# Variants of a minibinder against a bacterial thioredoxin-dependent peroxiredoxin

Target, a bacterial thioredoxin-dependent peroxiredoxin: MAAKIELGKKVPNFKIPSSSGETLSLSSLKGKKVVLYFYPKDSTPGCTIEGIEFNDLLAQFKKQNAVVFGVSRDSLKSHDKFICKYDFKFELLSDEDEELCQLFDVIKEKNMYGKKVMGIERSTFVIDEDQKLVGEFRKIKAQGHAAEMLKFIKDL

Starting minibinder: SNQDVMAQMIATHRALIEALQTFDRMKREIRQAANYDEALIDRVEAADEAAIEGFIERMLQLRRIVRDDPEAEKLFIDLMYSV

This is the structural model for those sequences.
Amino acid sequence: MAAKIELGKKVPNFKIPSSSGETLSLSSLKGKKVVLYFYPKDSTPGCTIEGIEFNDLLAQFKKQNAVVFGVSRDSLKSHDKFICKYDFKFELLSDEDEELCQLFDVIKEKNMYGKKVMGIERSTFVIDEDQKLVGEFRKIKAQGHAAEMLKFIKDL
Amino acid sequence: SNQDVMAQMIATHRALIEALQTFDRMKREIRQAANYDEALIDRVEAADEAAIEGFIERMLQLRRIVRDDPEAEKLFIDLMYSV
Repeated sequence: MAAKIELGKKVPNFKIPSSSGETLSLSSLKGKKVVLYFYPKDSTPGCTIEGIEFNDLLAQFKKQNAVVFGVSRDSLKSHDKFICKYDFKFELLSDEDEELCQLFDVIKEKNMYGKKVMGIERSTFVIDEDQKLVGEFRKIKAQGHAAEMLKFIKDL
Repeated sequence: SNQDVMAQMIATHRALIEALQTFDRMKREIRQAANYDEALIDRVEAADEAAIEGFIERMLQLRRIVRDDPEAEKLFIDLMYSV
């Protein structure tokens, strides 16, 4: 049964491998705001800029009682290399089976050079301290996005 | 011409997209095999990384050729940060 997220409602719990070496569960994050950003592929330039910009603003997210997670379908081994290269101070989540992608409905058909391809549509979700979905941002551009999310969080 | 270089930027981007899709399919097939082989996964991931690095290097080379052309600069930015 596919779970559905809905703005203003509790997000279903999930468990997912994290770059921390632990399995992350949403339920363990009660009491904190969660910024969950989905990106297509580790180490590509757009995903790199997005990660760098979140990393640069991470202290300000922490001041707002917010934690940041990036999600892609890459392995933990790939995530470890990506984090090490850019010294990211936040965790990346490995959704190789697309369970989280399906929960948040971020796999979309794209027309790339006349071919239809399925992939992650760059999207970000903000979950409040009570695990309610309060922000849903789809089809976003990588550059400037982290600052937009920080502003959104500050205005909550 | 600058249009020829811009066409090469597009071709380079298309080649990366196709390679990444191929590598994703290969990894799924290897993981589904009855005799899972992590060394094969490692080799595909290395090819994956090499394709990304090659894309970046080639795009930077093409950018240098068309220096000071706003249309080419916009295309470069759009293609680089679409991935």

All structures here, and all verdicts on whether a swap strengthens, weakens or maintains binding, are computed rather than measured.

## Trial 1: Arg14→Glu

Arg14→Glu, in the binder's first helix, is predicted to leave the stability of the complex about the same. The arginine lies against target Tyr113, whereas the glutamate only grazes it, and binder Ile10 and His13 lose their hydrogen bonds to that tyrosine. New contacts may compensate: binder Ile17 and Glu18 meet target Lys115, and binder Leu75 reaches Tyr113. The starting design remains the best design so far.

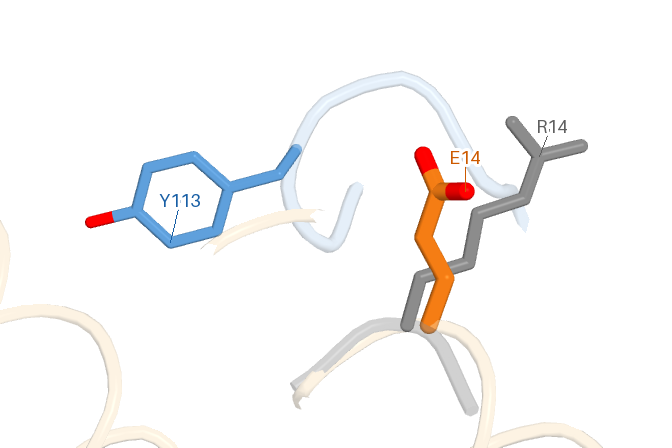
Arg14→Glu beside target Tyr113, with the old side chain in gray, the new one in orange and the target in blue. Dashes in these pictures mark polar contacts in a single prediction; only those that persist from model to model count as bonds in the text.

## Trial 2: Ile41→His

In the second helix, Ile41→His is predicted to stabilize the complex. The isoleucine has no persistent partner on the target, and the histidine only brushes target Glu96, while the backbone of binder Ile10 loses its hydrogen bond to target Tyr113. A polar ring may suit an acidic neighbor better than a hydrocarbon does, but the contacts do not really explain the gain. His41 is carried forward.

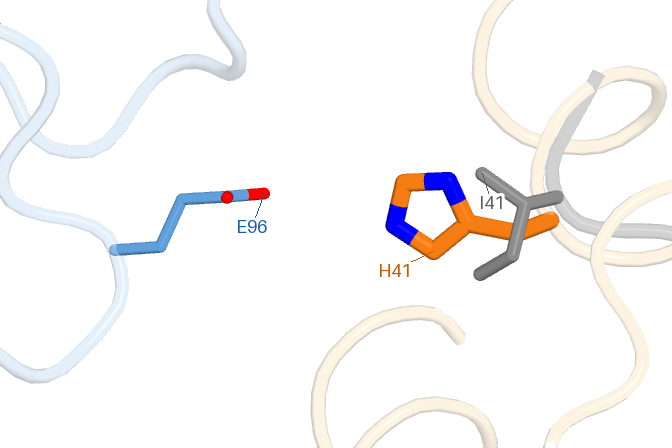
Binder Ile41→His, shown with target Glu96.

## Trial 3: Ile52→Tyr

The swap Ile52→Tyr is predicted to destabilize the complex severely. From the second helix, the isoleucine fits against target Lys41 and Thr44; the tyrosine sits farther along that loop, on Thr44 and Pro45. Among other shifts, binder Val83 loses its main-chain hydrogen bond to target Gly46. My reading is that the ring is too large here and disturbs how the loop seats against the binder. Ile52 stays.

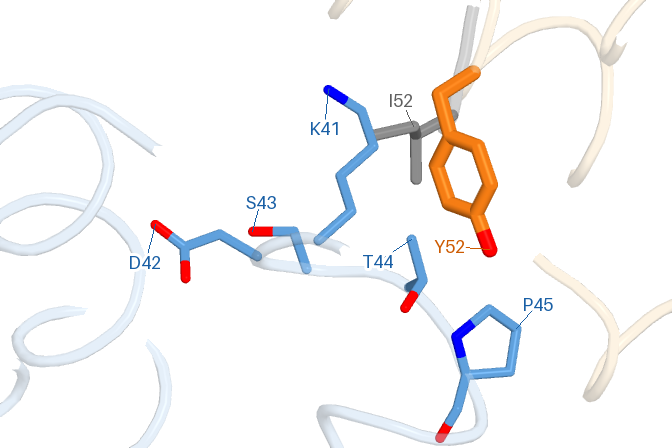
Ile52→Tyr with target Lys41, Asp42, Ser43, Thr44 and Pro45.

## Trial 4: Arg31→Lys, Leu79→Phe and Tyr81→Thr

Together, Arg31→Lys, Leu79→Phe and Tyr81→Thr are predicted to destabilize the complex. In the first helix, the lysine keeps the arginine's salt bridge to target Glu96 but not the one to Asp97. In the third, the phenylalanine presses on target Tyr113, which the leucine hardly reached, while the threonine retains target Ile49 but gives up Pro45 and Gln143. Binder Val83 also lets go of target Thr44 and Gly46. A loosened C-terminus is a plausible cause, though this trial cannot separate the swaps. None is kept.

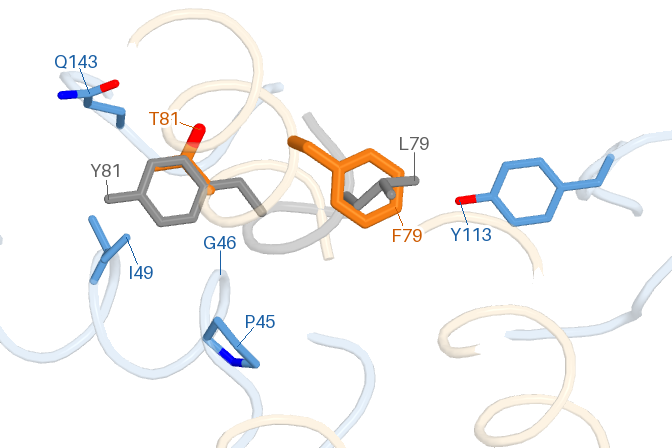
Tyr81→Thr and Leu79→Phe with target Pro45, Gly46, Ile49, Tyr113 and Gln143.

## Trial 5: Glu49→Arg

With Glu49→Arg in the second helix, predicted stability is essentially unchanged. The glutamate forms a salt bridge with target Lys81; the arginine still rests against that lysine but brings a like charge close to it. Binder Leu20 also gains contact with target Lys41. Tolerance of a charge reversal suggests that this bridge contributes little, and the best design so far keeps Glu49.

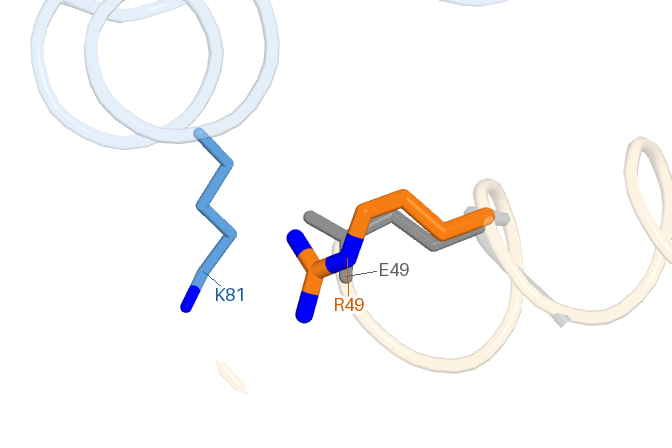
Binder Glu49→Arg next to target Lys81.

## Trial 6: Asp24→Tyr, Arg31→Glu and Glu49→Ser

Combining Asp24→Tyr, Arg31→Glu and Glu49→Ser is predicted to destabilize the complex. Position 24, in the first helix, trades its salt bridge with target Lys41 for hydrogen bonds to target Arg73 and Glu98. Binder Glu31 puts a negative charge near target Glu96, where the arginine paired with both Glu96 and Asp97, and the serine falls short of target Lys81. Since position 49 tolerated arginine, I suspect the other two swaps, although neither is isolated. The set is dropped.

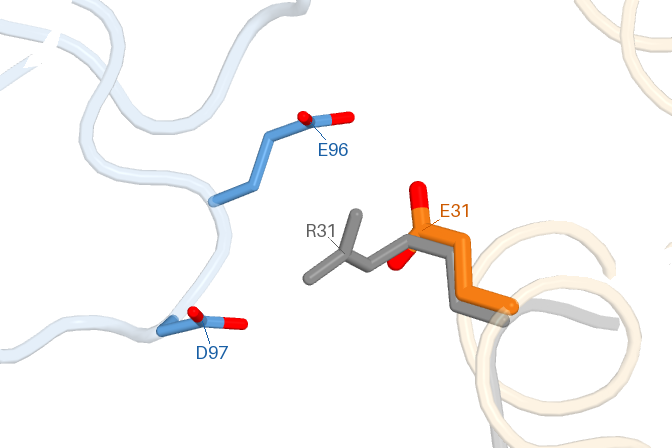
Arg31→Glu with target Glu96 and Asp97.

## Trial 7: Leu20→Gln, Arg31→Asn and Val83→Leu

Leu20→Gln, Arg31→Asn and Val83→Leu give a complex predicted to be about as stable as the best design so far. The glutamine makes fuller contact with target Lys41 than the leucine did, and the asparagine replaces the arginine's salt bridges with a hydrogen bond to target Glu96. At the binder's C-terminus, Leu83 stays on target Thr44 and bonded to Gly46, while a backbone hydrogen bond moves from Thr44 to target Arg122. Position 31 may not need a charge, unless the other swaps mask a loss. None is adopted.

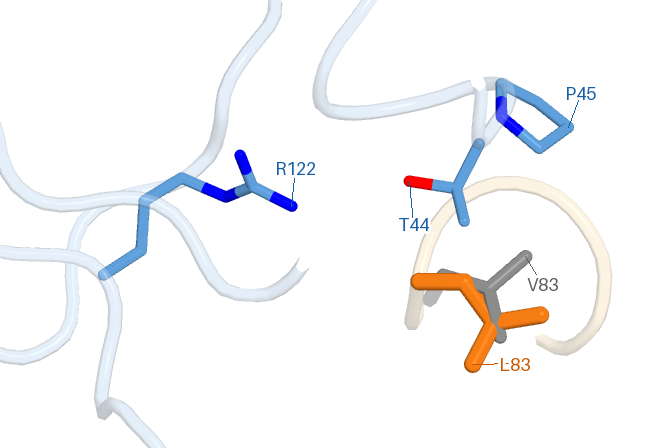
Val83→Leu among target Thr44, Pro45 and Arg122.

## Trial 8: Glu38→Val

Glu38→Val, near the start of the second helix, has no appreciable effect on predicted stability. The glutamate's salt bridge to target Lys77 disappears, and the valine finds no lasting contact in its place. Ion pairs exposed to water are often worth little, which may be the case here. Glu38 is retained.

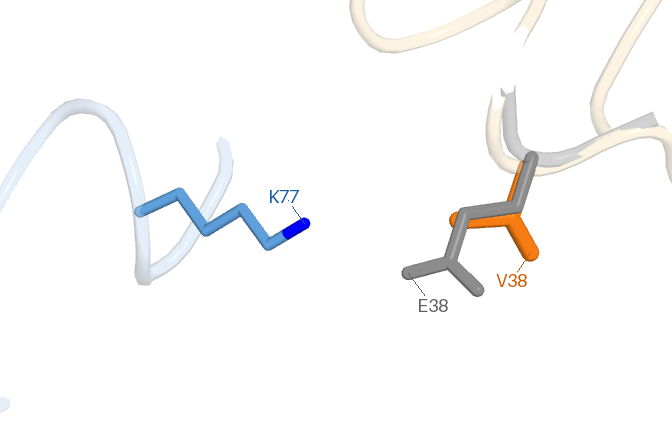
Glu38→Val, shown with target Lys77.

## Trial 9: Leu79→Phe

On its own, Leu79→Phe is predicted to destabilize the complex. The leucine only skims target Tyr113, whereas the phenylalanine settles against it, joined by binder Leu75. Meanwhile binder His13 and Arg14 lose their hold on the tyrosine, including the histidine's hydrogen bond, and His13 meets target Met112 instead. The larger ring seems to compete with the first helix for Tyr113, and it may also have contributed to the result of trial 4. Leu79 stays.

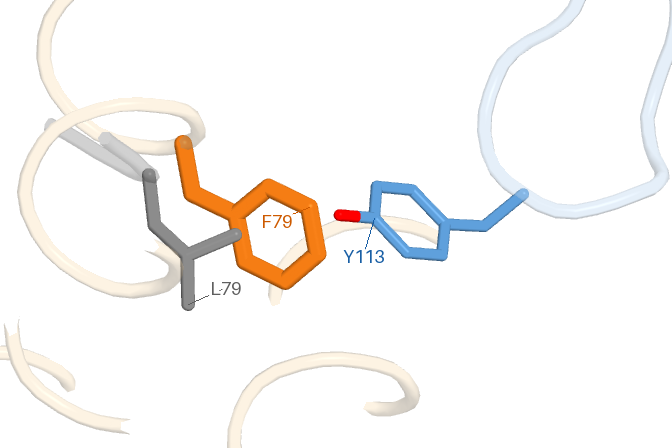
Leu79→Phe beside target Tyr113.

## Trial 10: Asp24→Asn

The prediction for Asp24→Asn is a destabilized complex. The aspartate pairs with target Lys41, while the asparagine loses that salt bridge and makes only glancing contact with target Arg73. Because the side chains are nearly the same size and no other contact changes, the negative charge is probably what matters. That would also fit trial 6, where tyrosine occupied this position. The swap is discarded.

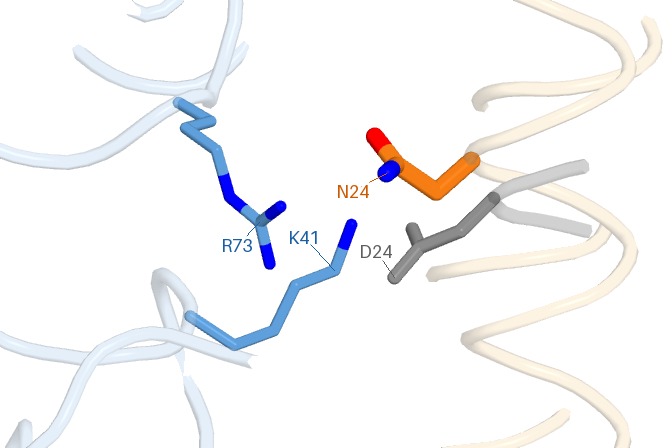
Asp24→Asn with target Lys41 and Arg73.

## Trial 11: Arg14→Phe, Ile17→Val and Asp48→Lys

As a group, Arg14→Phe, Ile17→Val and Asp48→Lys are predicted to destabilize the complex greatly. The first helix changes partners: position 14 moves from target Tyr113 to Met112 and Lys115, and position 17 from target Met112 to Val117. Binder His13 loses Tyr113, which now meets binder Leu75 and Leu79, and binder Gln21 loses Val117. In the second helix, Lys48 forfeits the salt bridge to target Lys41, though it pairs with target Asp74 and hydrogen-bonds to Ser78. Either the rearrangement or the charge reversal could be responsible, and all three swaps are left behind.

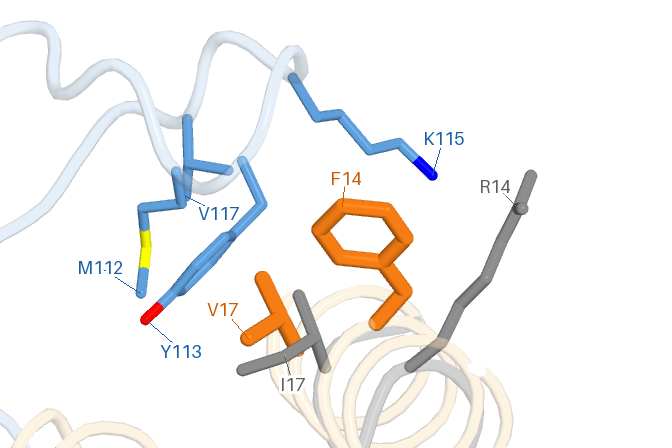
Arg14→Phe and Ile17→Val with target Met112, Tyr113, Lys115 and Val117.

## Trial 12: Met80→Tyr

Met80→Tyr, in the third helix, is predicted to stabilize the complex. Both side chains lie against target Pro45; elsewhere, binder Leu20 gains contact with target Lys41 and binder Glu49 eases off target Lys81. Aromatic rings often stack well on proline, so the gain may come from a better version of the same contact. Tyr80 joins His41 in the best design so far.

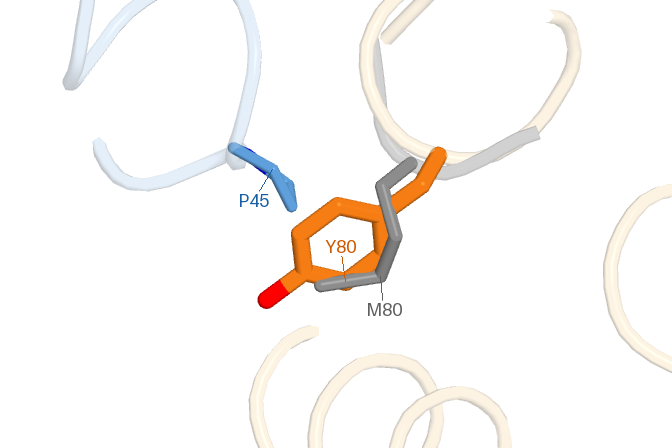
Met80→Tyr next to target Pro45.

## Trial 13: Ile17→Leu, Asp48→Glu and Glu49→Leu

Made together, Ile17→Leu, Asp48→Glu and Glu49→Leu are predicted to stabilize the complex. Binder Leu17 reaches target Tyr113 as well as Met112. The longer Glu48 keeps the salt bridge to target Lys41 and now lies along that side chain, despite nearing target Asp74. Binder Leu49 gives up the bridge to target Lys81, only brushing it and Ser43.

Around them, binder Gln21 picks up target Met112 and binder Asp24 adds a salt bridge to target Arg73. Less favorably, binder Ile52 leaves target Lys41 and binder Glu45 approaches the like charge of target Glu96. Better packing and charge pairing plausibly win overall, but no single swap can take the credit. All three are carried forward.

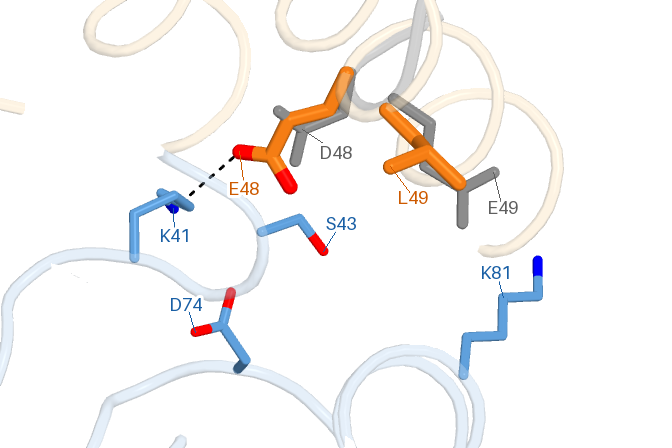
Asp48→Glu and Glu49→Leu with target Lys41, Ser43, Asp74 and Lys81.

## Trial 14: Val83→Ile

Predicted stability holds steady with Val83→Ile. The isoleucine still touches target Thr44 and keeps the main-chain hydrogen bond to Gly46. It loses the valine's contact with target Pro45 and backbone bond to Thr44, but gains a main-chain bond to target Cys47. This looks like an even exchange, and Val83 remains.

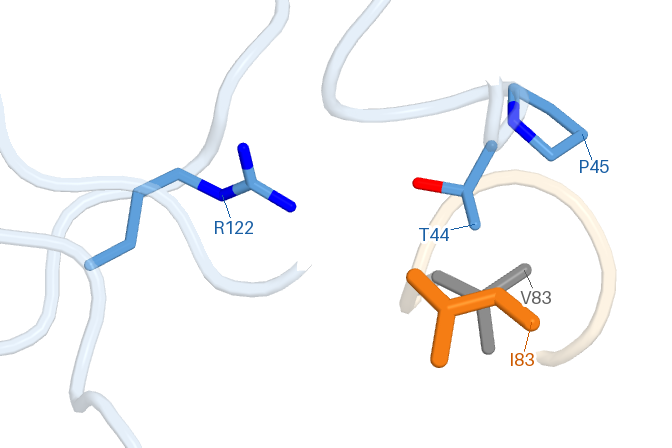
Val83→Ile with target Thr44, Pro45 and Arg122.

## Trial 15: His41→Tyr

Binder His41→Tyr is predicted neither to stabilize nor to destabilize the complex. The tyrosine hydrogen-bonds to target Glu96, which the histidine scarcely reached, and binder Glu45 no longer sits close to that acid. Both changes look favorable, so the contacts do not account for the flat result; perhaps the new bond merely replaces one to water. His41 is kept.

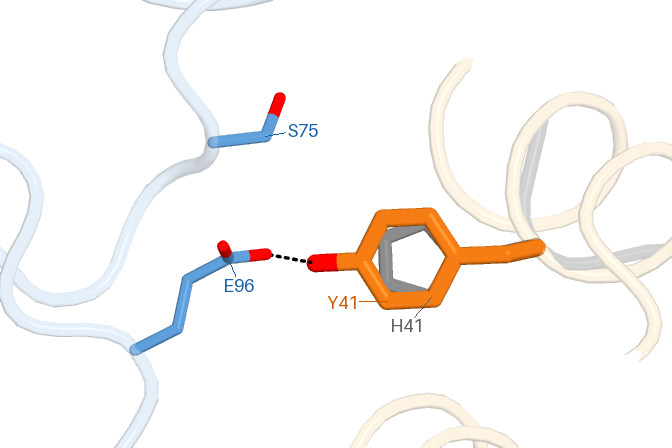
Binder His41→Tyr with target Ser75 and Glu96.

## Trial 16: Asn2→Asp, Ala47→Gly and Gly54→Ala

Asn2→Asp, Ala47→Gly and Gly54→Ala leave the predicted stability where it was. Position 2 lies at the start of the first helix and the others in the second, and none holds a consistent contact with the target before or after. Adding one glycine and removing another in the same helix may also roughly cancel. The best design so far is unchanged.

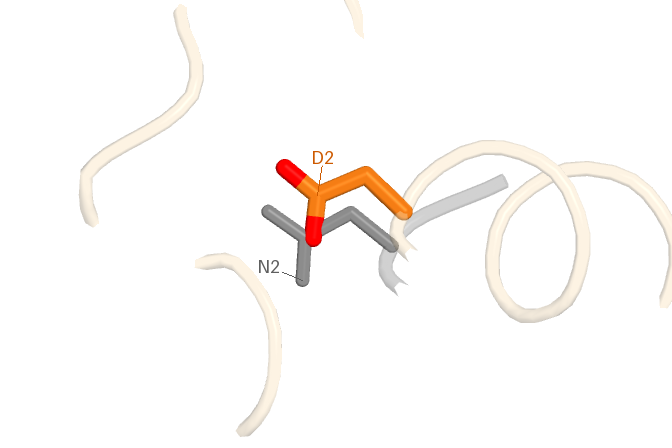
Asn2→Asp, with no target residue near enough to be drawn.

## Trial 17: Asp24→Glu

The swap Asp24→Glu is predicted to be neutral for the complex. The aspartate bridges to target Lys41 and Arg73, while the glutamate keeps only Lys41. Set beside the asparagine of trial 10, this suggests that an acid paired with the lysine matters more than side-chain length or the extra bridge. Asp24 stays.

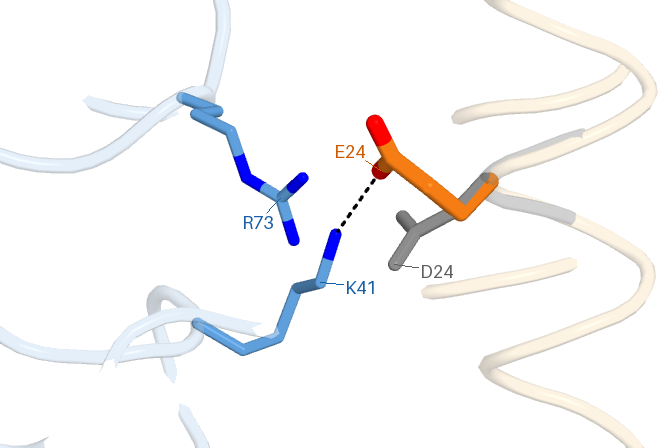
Asp24→Glu alongside target Lys41 and Arg73.

## Trial 18: Tyr80→Arg

With Tyr80→Arg, the complex is predicted to be destabilized. The arginine still contacts target Pro45, but other parts of the interface shift: binder Ile10 and Arg14 come off target Tyr113, binder His13 loses its hydrogen bond there, and binder Leu17, Glu18 and Gln21 engage target Lys115. A flexible, charged side chain is probably a poorer partner for proline than a ring, though the link to the first helix is unclear. Tyr80 is retained.

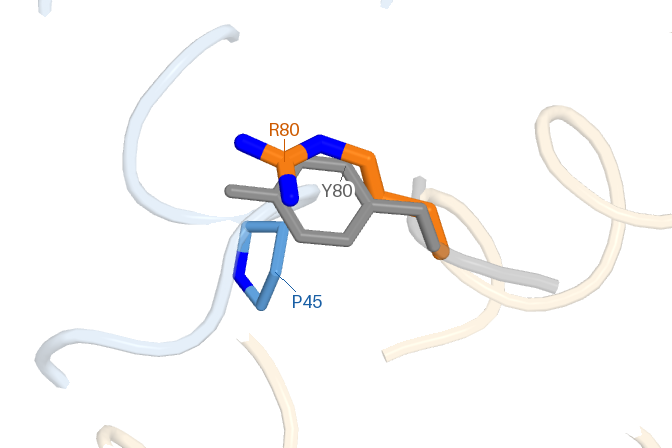
Tyr80→Arg beside target Pro45.

## Trial 19: Asp42→Glu

Asp42→Glu, in the second helix, makes little difference to predicted stability. Both acids form a salt bridge with target Lys77, and the longer glutamate also leans against that lysine. As in trial 8, the interface seems fairly indifferent to how Lys77 is engaged. The swap is not taken up.

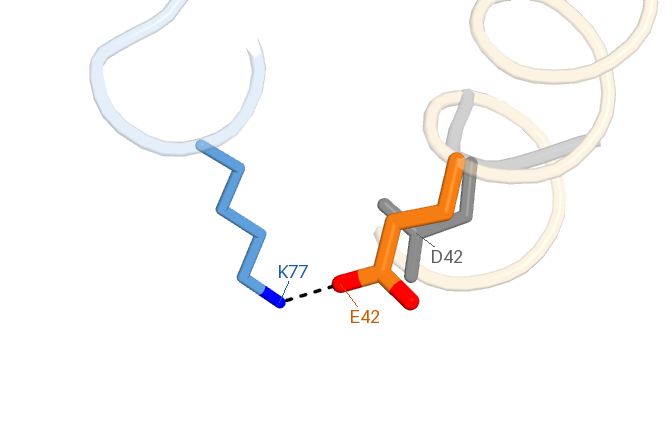
Binder Asp42→Glu with target Lys77.

## The best design overall

The best design is the one from trial 13, which carries Ile17→Leu, Ile41→His, Asp48→Glu, Glu49→Leu and Met80→Tyr. Its complex is predicted to be far more stable than that of the starting design, and its interface is modelled with confidence.

Final sequence: SNQDVMAQMIATHRALLEALQTFDRMKREIRQAANYDEALHDRVEAAELAAIEGFIERMLQLRRIVRDDPEAEKLFIDLYYSV

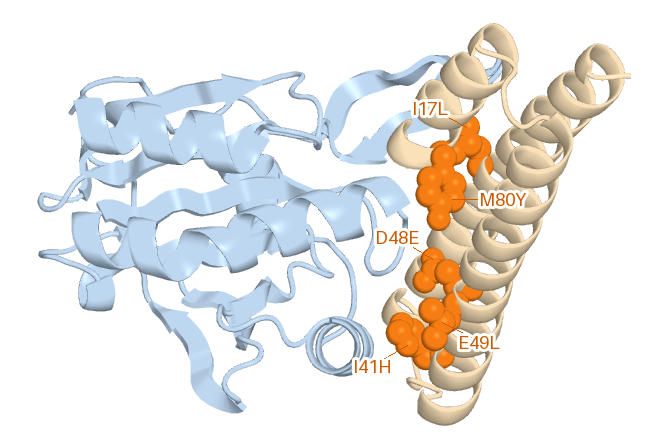
The whole final complex, with the target in pale blue, the binder in pale orange and the side chains that differ from the start as orange spheres.

## What this target wants from a binder

Around target Thr44, Pro45 and Gly46, the predictions favor a close, largely nonpolar fit, supplied by binder Ile52, Phe55, Ile56, Tyr80, Tyr81 and Val83. Tyrosine is preferred to methionine or arginine at position 80, whereas isoleucine is strongly preferred to tyrosine at 52. Position 83 accepts valine or isoleucine, and leucine in a combined trial, each preserving the main-chain bond to target Gly46.

At target Met112 and Tyr113, the favored arrangement uses the binder's first helix, through Ile10, His13, Arg14, Leu17 and Gln21. Several predicted losses coincide with disruption here, although Arg14→Glu shows that some rearrangement is tolerated.

Among the charges, the predictions favor acids facing target Lys41: aspartate or glutamate at binder position 24 and, on evidence from combined swaps only, at 48. Near target Glu96, they favor histidine or tyrosine over isoleucine at binder position 41, and probably a positive or neutral hydrogen-bond donor at 31. Individual salt bridges to target Lys77 and Lys81 appear dispensable.

The binder changes the predictions argue against are aromatic bulk at 52 or 79, arginine at 80, loss of the acid at 24 and, less certainly, charge reversal at 31 or 48 and a small side chain at 81.